Reading side-chain replacements in a minibinder against ribosomal protein eL22

A tryptophan, with its broad aromatic ring, sits in a loop of the large ribosomal subunit protein eL22 from Hamiltosporidium. Around it, this target presents leucines, a tyrosine, an asparagine and several acidic residues. The binder facing this mixed surface is a helical minibinder of 94 residues. Every structure and every effect on binding described here is computed, and none is measured in an experiment.

Target sequence: MSTIAAPKPLNNYEVDCSNLVKDNLLSVSEFLEFMQANMKINRKTNNLTENISLSTSGASLKIENISGVRVNKRYIKYLSNKFLYQKQLRDWVRVVSGGKECYKMEYFNVEKGKDE

Starting binder sequence: SDYFSLEERRRIAEKLARRFLRLAEEVLREEAPKSYEEELREARRLIEEFAERVVKSRRRRRIQYRFIEFNRKLKDEKLAAKALDAFQEVMRRQ

In silico complex, binder last:
């Protein structure tokens, strides 16, 4: 009997950094390097290339699942915030949902008012 | 601190302007040797505009937004990165 393997769940993620990249506050390539160094698969680092493909697309970090290993969307948010903390941007920027399997970096709102 | 006195804002603006100008001189000499004087003149203009807006901005977050507006206008990516580092260093001590 030919067993058709169930489609692996595609846990592909994107982190849209466009707001920060256009303002020269963040390099997506540096973010990619951070993710390569800090993302853990099954409690291990440095096994990423077998399970996850990290790439940049314009001002976005793409996280492509190769093996079908479980990677929670919340874990991607956690790592994104950890990167922003190391860049001292955590009090400037929040990571919010950008739709299905997508996060977006946005500045905190500043109360509209007089500059003086 | 979330709010700054006028004296504090003048001191912050002076410190940032001085640091950014020094960075512009160093970076643009290397990055834009053929257009150094033109690029430096534009950077100085942007730095002076930023400094004036910092003096008028009582809140830390408003100063951060003034920096974002300023940094967006810098065309040299190396200068923009160094300016960010300098801004964060100065503001951390405030």
């Amino acid at each position: 009997m030919s067993t058709i393997a169930a489609p692996k769940p595609l846990n592909n993620y994107e982190v849209d950094c466009s707001n920060l990249v256009k303002d020269n506050l963040l390099s997506v390539s540096e973010f990619l390097e951070f993710m390569q160094a800090n993302m853990k698969i099954n409690r291990k680092t440095n096994n990423l290339t077998e399970n996850i493909s990290l790439s940049t697309s314009g001002a976005s970090l793409k996280i492509e699942n190769i093996s079908g290993v479980r990677v929670n969307k919340r874990y991607i948010k956690y790592l994104s915030n950890k990167f922003l903390y190391q860049k001292q941007l955590r009090d400037w920027v929040r990571v919010v949902s950008g739709g299905k399997e997508c996060y977006k970096m946005e500045y905190f709102n500043v109360e509209k008012g007089k500059d003086e | 601190s979330d709010y700054f006195s006028l004296e504090e804002r003048r001191r912050i603006a002076e410190k940032l302007a001085r640091r950014f100008l020094r960075l512009a001189e160093e970076v643009l000499r290397e990055e834009a040797p053929k257009s150094y004087e033109e690029e430096l003149r534009e950077a100085r203009r942007l730095i002076e505009e930023f400094a004036e807006r910092v003096v008028k901005s009582r809140r830390r977050r408003r100063i951060q937004y003034r920096f974002i507006e300023f940094n967006r206008k810098l065309k040299d990516e190396k200068l923009a990165a160094k300016a960010l580092d300098a801004f964060q260093e100065v503001m951390r001590r405030q």

In the starting model, the binder's third helix sets Q64, F67 and I68 against that tryptophan, target W92, while its arginines form salt bridges with target D23 and D115. The fourth helix lies along target N24, L25, Q88 and W92. Each design below adds replacements to the reference, meaning the best binder so far, and is compared with it. Replacements always refer to binder positions.

K56Y+I68H is predicted to be a large step back from the reference, here the starting binder. K56, in the second helix, only grazes target D115 and E116, whereas I68 nestles among target D23, L25, W92 and Y107. The variant cannot be placed reliably on the target. A more polar histidine plausibly suits that largely hydrophobic patch poorly, although the effects of the two replacements cannot be separated.

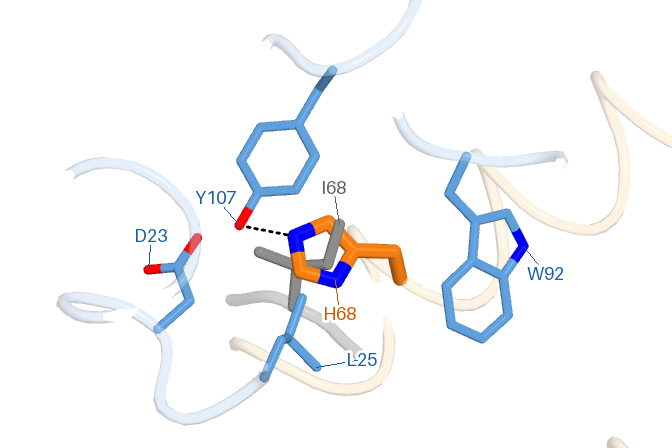
I68H beside target D23, L25, W92 and Y107, with the old side chain in gray, the new one in orange and target residues in blue. Only one of the repeated predictions is pictured each time, with dashes for its possible hydrogen bonds; the description keeps to bonds found in a majority of the models.

If Q64M goes ahead, the reference is expected to remain the better binder. Methionine rests on target W92 as glutamine does, but other contacts fall away: binder F67 leaves that ring, binder R72 stops packing against target D23, and binder L74 loses its backbone hydrogen bond to target N24. The replacement seems to keep its own contact at a cost to the wider fit.

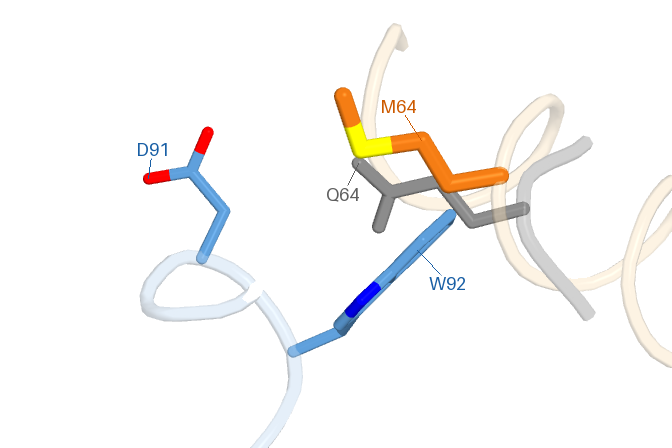
Q64M with target D91 and W92.

Once Q64Y is in the sequence, predicted affinity is far lower. The glutamine that lies against target W92 becomes a bulky aromatic residue, and no dependable bound arrangement emerges. Aromatic rings can stack well, but they need the space and the angle to do so, which this position may not offer.

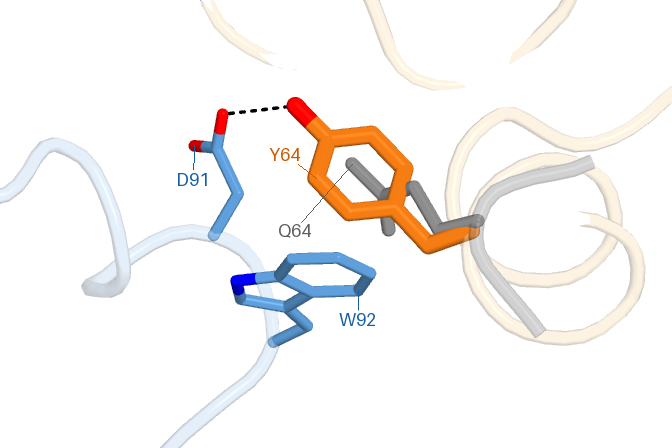
Q64Y next to target D91 and W92.

What R61K does, in the prediction, is strengthen binding. Arginine, early in the third helix, hydrogen-bonds to the backbone of target D91 and leans on target F108 and V110. Lysine keeps the hydrogen bond without the packing, and binder R62 loses its hydrogen bond to the backbone of target E111. These losses do not explain the gain, though the smaller cation may be easier to accommodate. R61K is carried forward into the reference.

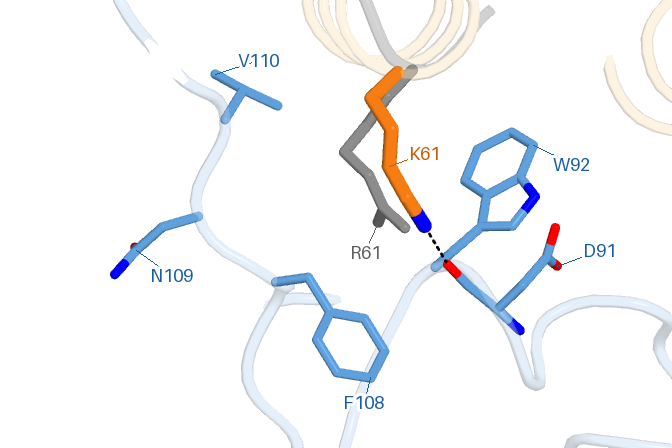
R61K among target D91, W92, F108, N109 and V110.

F87T registers as a large computed regression from the new reference. Phenylalanine reaches from the fourth helix to target W92, and with threonine there the model finds no convincing way to seat the binder. A short, polar side chain probably cannot supply the same hydrophobic surface, either to the tryptophan or to the binder's own helices.

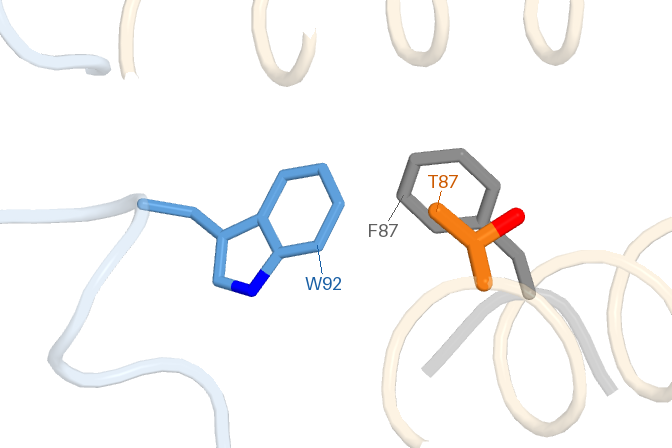
F87T and target W92.

If R62K+N71T is adopted, the reference is predicted to bind far better than the variant. Binder R62 lies against target D115, while binder N71, late in the third helix, forms hydrogen bonds with target N24 that involve the backbones of both residues. The variant's position on the target is uncertain. Lysine preserves the charge, so suspicion falls on threonine's lack of an amide, but neither change is tested alone.

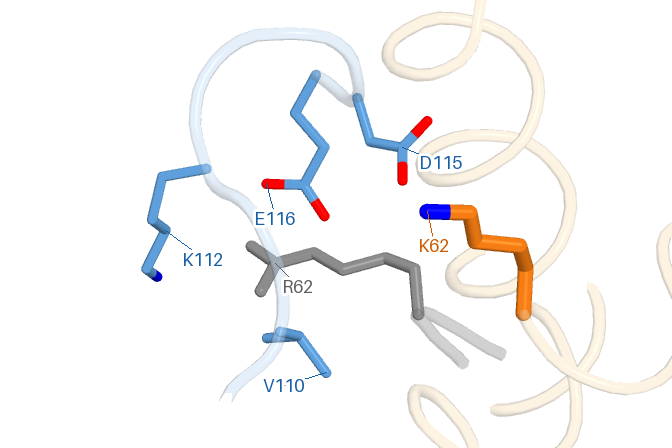
R62K, with the variant laid onto the earlier design's pose, near target V110, K112, D115 and E116.

With A17K in the sequence, modelled affinity is lower. Neither alanine nor lysine at this first-helix position keeps a contact with the target. Elsewhere, binder R62 regains its hydrogen bond to the backbone of target E111, and binder L74 loses its bond to target N24. The effect appears indirect, and the contacts leave its cause unclear.

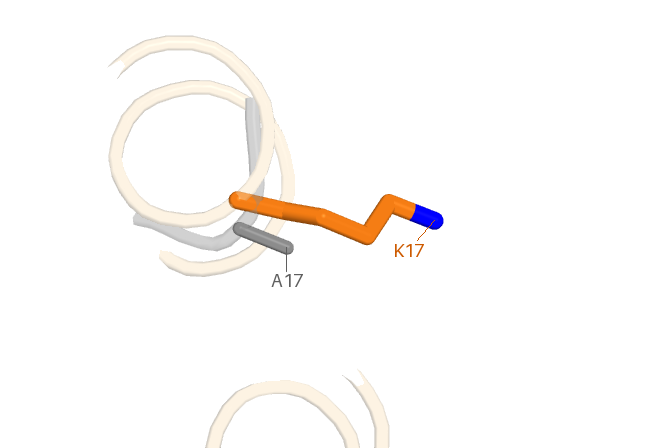
A17K, with no target residue close enough to be drawn.

The effect of K56E+R72N is to reduce predicted binding sharply. Binder R72 packs against target D23 and forms a salt bridge with it, which a short, neutral asparagine cannot do. K56E meanwhile puts a negative charge at the fringe of target D115 and E116. No reliable complex results, and both changes may contribute, since each makes the binder less complementary to an acidic surface.

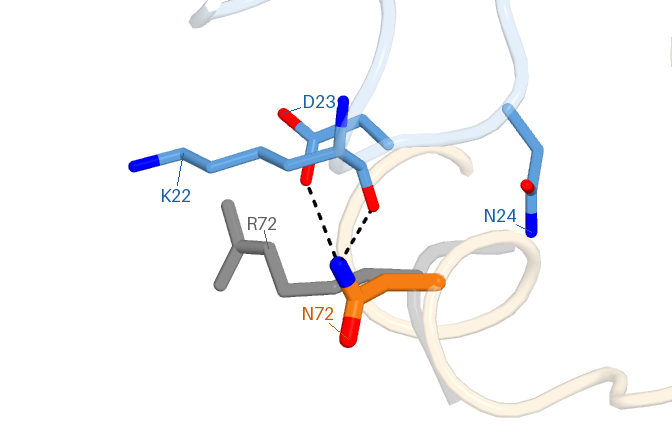
R72N facing target K22, D23 and N24.

S57T+N71D is computed to fall far behind the reference. Binder S57, in a loop, only brushes target D115, while binder N71 is hydrogen-bonded to target N24. The variant has no well-defined placement. Aspartate has nearly the shape of asparagine, but its charged side chain cannot donate a hydrogen bond and would sit near target D23. That is a plausible cause, though S57T may share the blame.

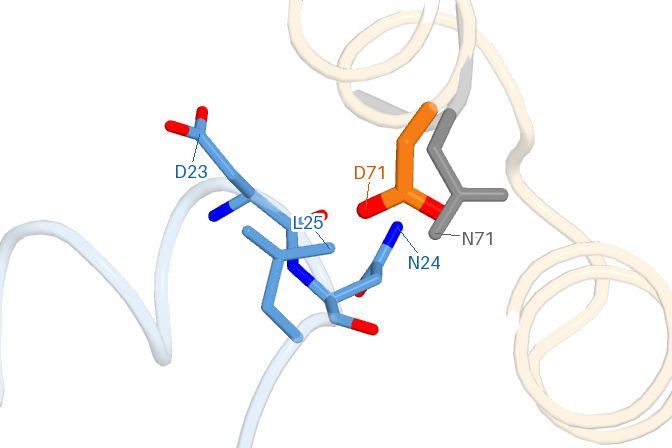
N71D, with the variant laid onto the earlier design's pose, beside target D23, N24 and L25.

If Q64M is made in the reference that now carries R61K, that reference is expected to be much the better binder. Glutamine still rests on target W92, but this time the methionine variant cannot be positioned with confidence. The penalty is larger than in the starting binder, which suggests that positions 61 and 64, about a helical turn apart, influence each other.

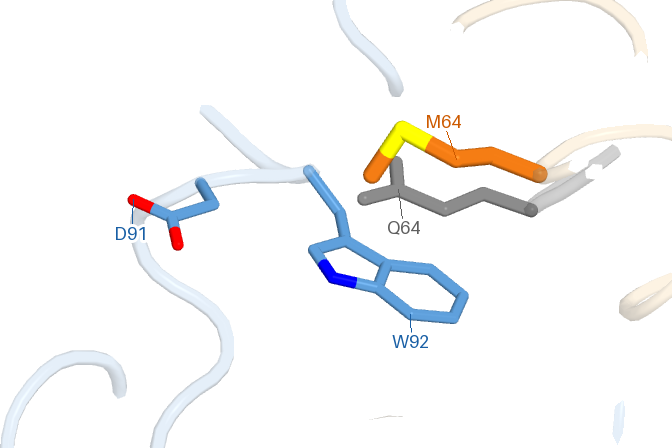
Q64M alongside target D91 and W92.

Once R58S+R72Q is in place, computed affinity drops steeply. Binder R58 hydrogen-bonds to target D115 through its loop backbone, and binder R72 pairs with target D23. The variant yields no trustworthy binding geometry. Serine could in principle keep a backbone bond, whereas glutamine cannot keep a salt bridge. The charge at position 72 may therefore matter, although this design removes another positive charge too.

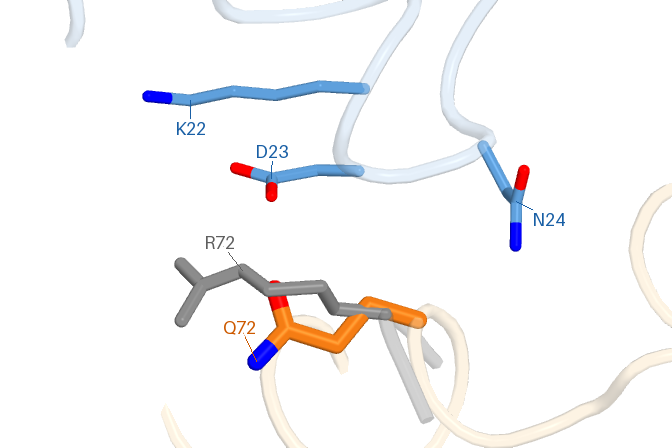
R72Q with target K22, D23 and N24.

What L74Y does is weaken predicted binding. This residue, in the loop after the third helix, bonds to target N24 through its backbone, and tyrosine preserves that bond. However, binder N71 loses its hydrogen bond to the backbone of target N24. The larger side chain may nudge the end of the helix out of line.

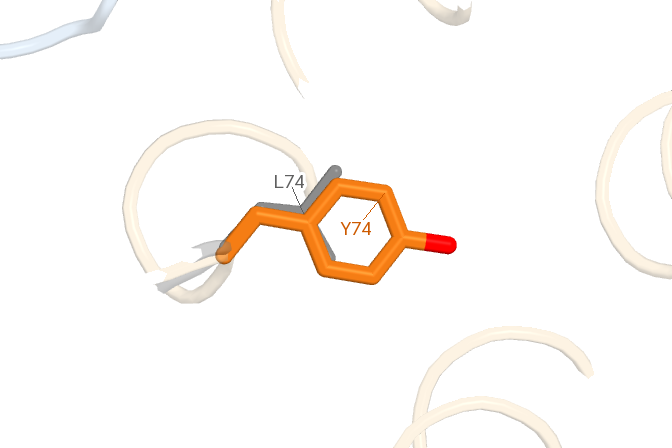
L74Y, with no target residue near enough to appear.

Y65R+Q88L is a predicted improvement on the reference. Binder Y65 has no lasting target contact in the reference, and arginine there just skims target Y107, F108 and V110. In the fourth helix, binder Q88 hydrogen-bonds to the backbone of target K87 and Q88, whereas leucine packs against target Q88 and W92. Extra nonpolar cover for the tryptophan is a reasonable explanation, but the credit belongs to the pair, and both join the reference.

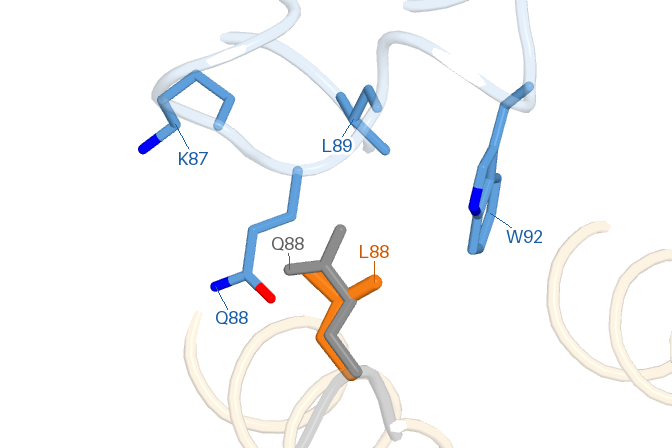
Q88L among target K87, Q88, L89 and W92.

If R59T+L84F goes ahead, the updated reference is predicted to outperform it by a wide margin. Binder R59, in a loop, holds target E111 by a salt bridge and a hydrogen bond to its backbone, and binder L84 sits against target L25. The model cannot settle on a complex for the variant. Threonine removes the charge and phenylalanine may crowd a leucine-sized space, so either could be responsible.

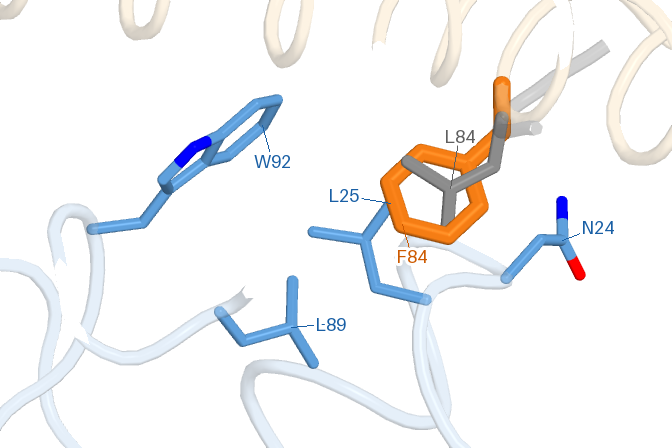
L84F near target N24, L25, L89 and W92.

Once K61R restores the original arginine, expected affinity is about the same. In this reference, binder K61 has no persistent target contact, while arginine reaches target F108. The added contact brings no clear benefit, and lysine stays. Its earlier advantage apparently depends on the surrounding sequence.

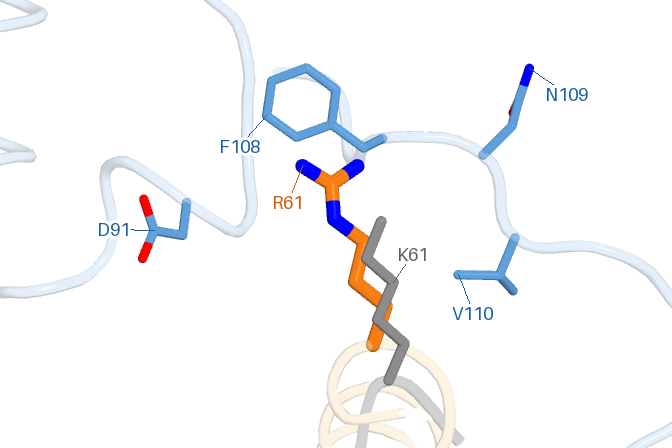
K61R with target D91, F108, N109 and V110.

What Q64F+R92G does is cut modelled binding severely. Phenylalanine keeps the contact with target W92 and adds target Y107, while glycine gives up binder R92's hydrogen bond to target Q88. Binder R60 gains a salt bridge with target D91 and packs against target W92, but binder F67 and I68 leave that ring, and binder R72 stops packing on target D23. The phenyl ring may displace its neighbours, and glycine may also loosen the fourth helix.

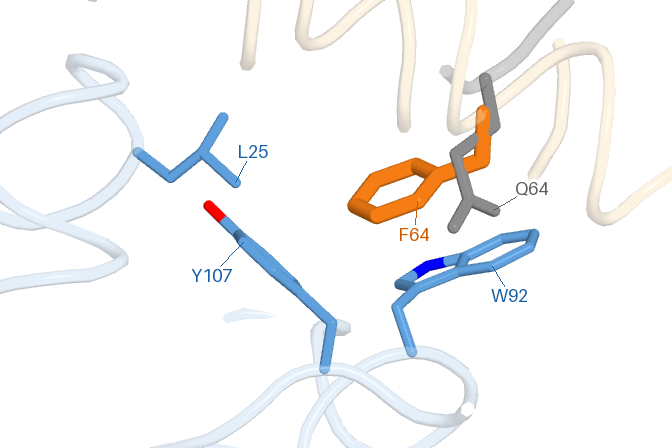
Q64F beside target L25, W92 and Y107.

L23I+Q64M is computed to improve on the reference. Position 23, in the binder's first helix, makes no steady contact as either leucine or isoleucine. Methionine keeps glutamine's contact with target W92 and extends to target V110, and the binder shifts on the target. Binder R60 now meets target W92, while binder K61 packs against target N109 and forms a backbone-to-backbone hydrogen bond with target E111. In exchange, binder R58, R62 and F67 lose their packing on target E116, D115 and W92, respectively.

Both replacements are carried forward. Since Q64M alone is unfavorable in the earlier references, the gain probably depends on context, whether that is L23I, the inherited Y65R+Q88L or both.

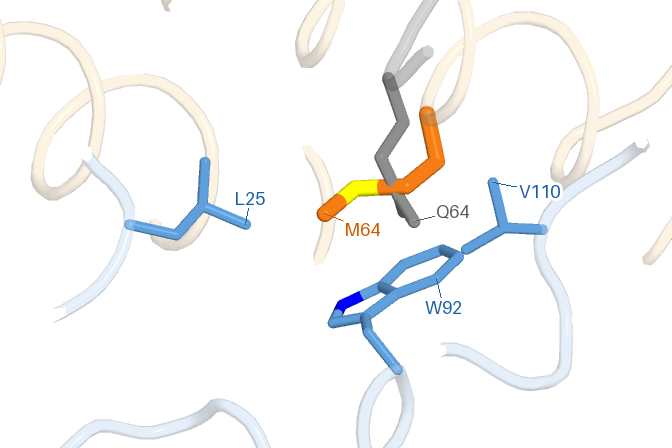
Q64M among target L25, W92 and V110.

If K56A+R65M is introduced, the new reference is expected to stay far ahead. Binder position 56 has no stable target contact before or after. Methionine retains binder R65's packing on target V110 but loses its hydrogen bond to the backbone of target E111. The binder shifts, and although its R60 gains a salt bridge with target D91, its K61 loses packing on target N109 and V110 and the backbone bond to target E111. Arginine may help hold this target loop, though a contribution from K56A cannot be excluded.

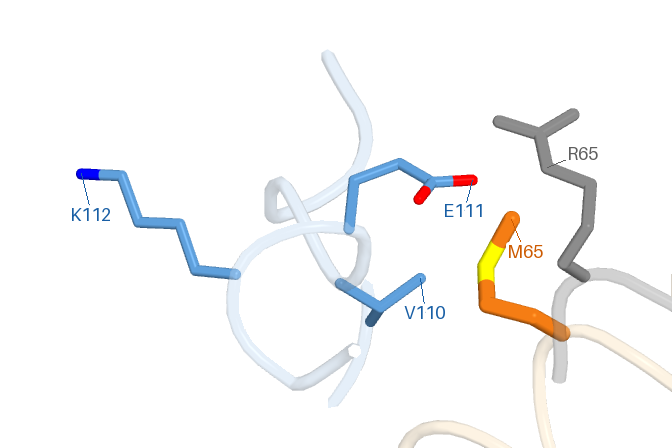
R65M next to target V110, E111 and K112.

With K61F+I68N in the sequence, predicted affinity is far lower. Binder K61 lies along target N109, V110 and E111, and binder I68 fits against target D23, L25, Y107 and V110. No credible placement is found for the variant. Asparagine would put a polar amide in a mostly nonpolar patch, while phenylalanine replaces a flexible cation near an acidic residue, and either mismatch could account for the loss.

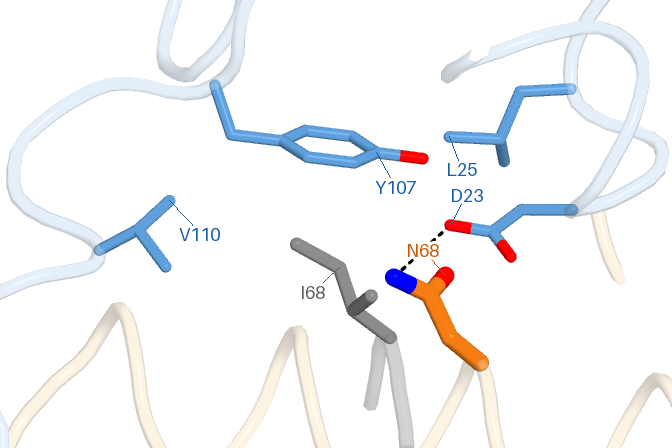
I68N with target D23, L25, Y107 and V110.

The best design overall carries L23I+R61K+Q64M+Y65R+Q88L. It is predicted to bind far better than the starting binder, and its interface is modelled with confidence.

Final binder sequence: SDYFSLEERRRIAEKLARRFLRIAEEVLREEAPKSYEEELREARRLIEEFAERVVKSRRRKRIMRRFIEFNRKLKDEKLAAKALDAFLEVMRRQ

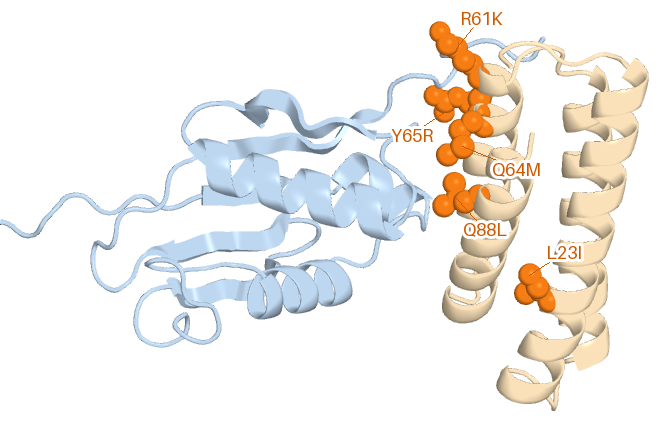
The whole final complex, with the target in pale blue, the binder in pale orange and the side chains that differ from the start as orange spheres.

Against this target, the predictions favor a hydrophobic centre of moderately sized side chains. Binder M64 covers target W92 and V110, binder I68 and L84 meet target L25, and binder L88 ends up against target Q88 and L89. Methionine at 64 is favored only alongside the other retained replacements, and designs with an aromatic residue there fare badly. Phenylalanine is preferred over threonine at binder position 87, although it has no steady target contact in the final model.

Around that centre, the predictions favor hydrogen bonds and positive charge. Binder N71 and the backbone of binder L74 hold target N24, while binder R72, R62 and R66 form salt bridges with target D23, E111 and D115, respectively. Binder K61 and R65 follow the target loop around V110, and arginine does about as well as lysine at 61 in one of the sequences tested. The changes to avoid are polar residues at binder position 68, loss of the amide at 71, loss of arginine at 65 or 72, tyrosine at 74 and lysine at 17. The warnings for 65, 68, 71 and 72 are less certain, because they rest on paired replacements.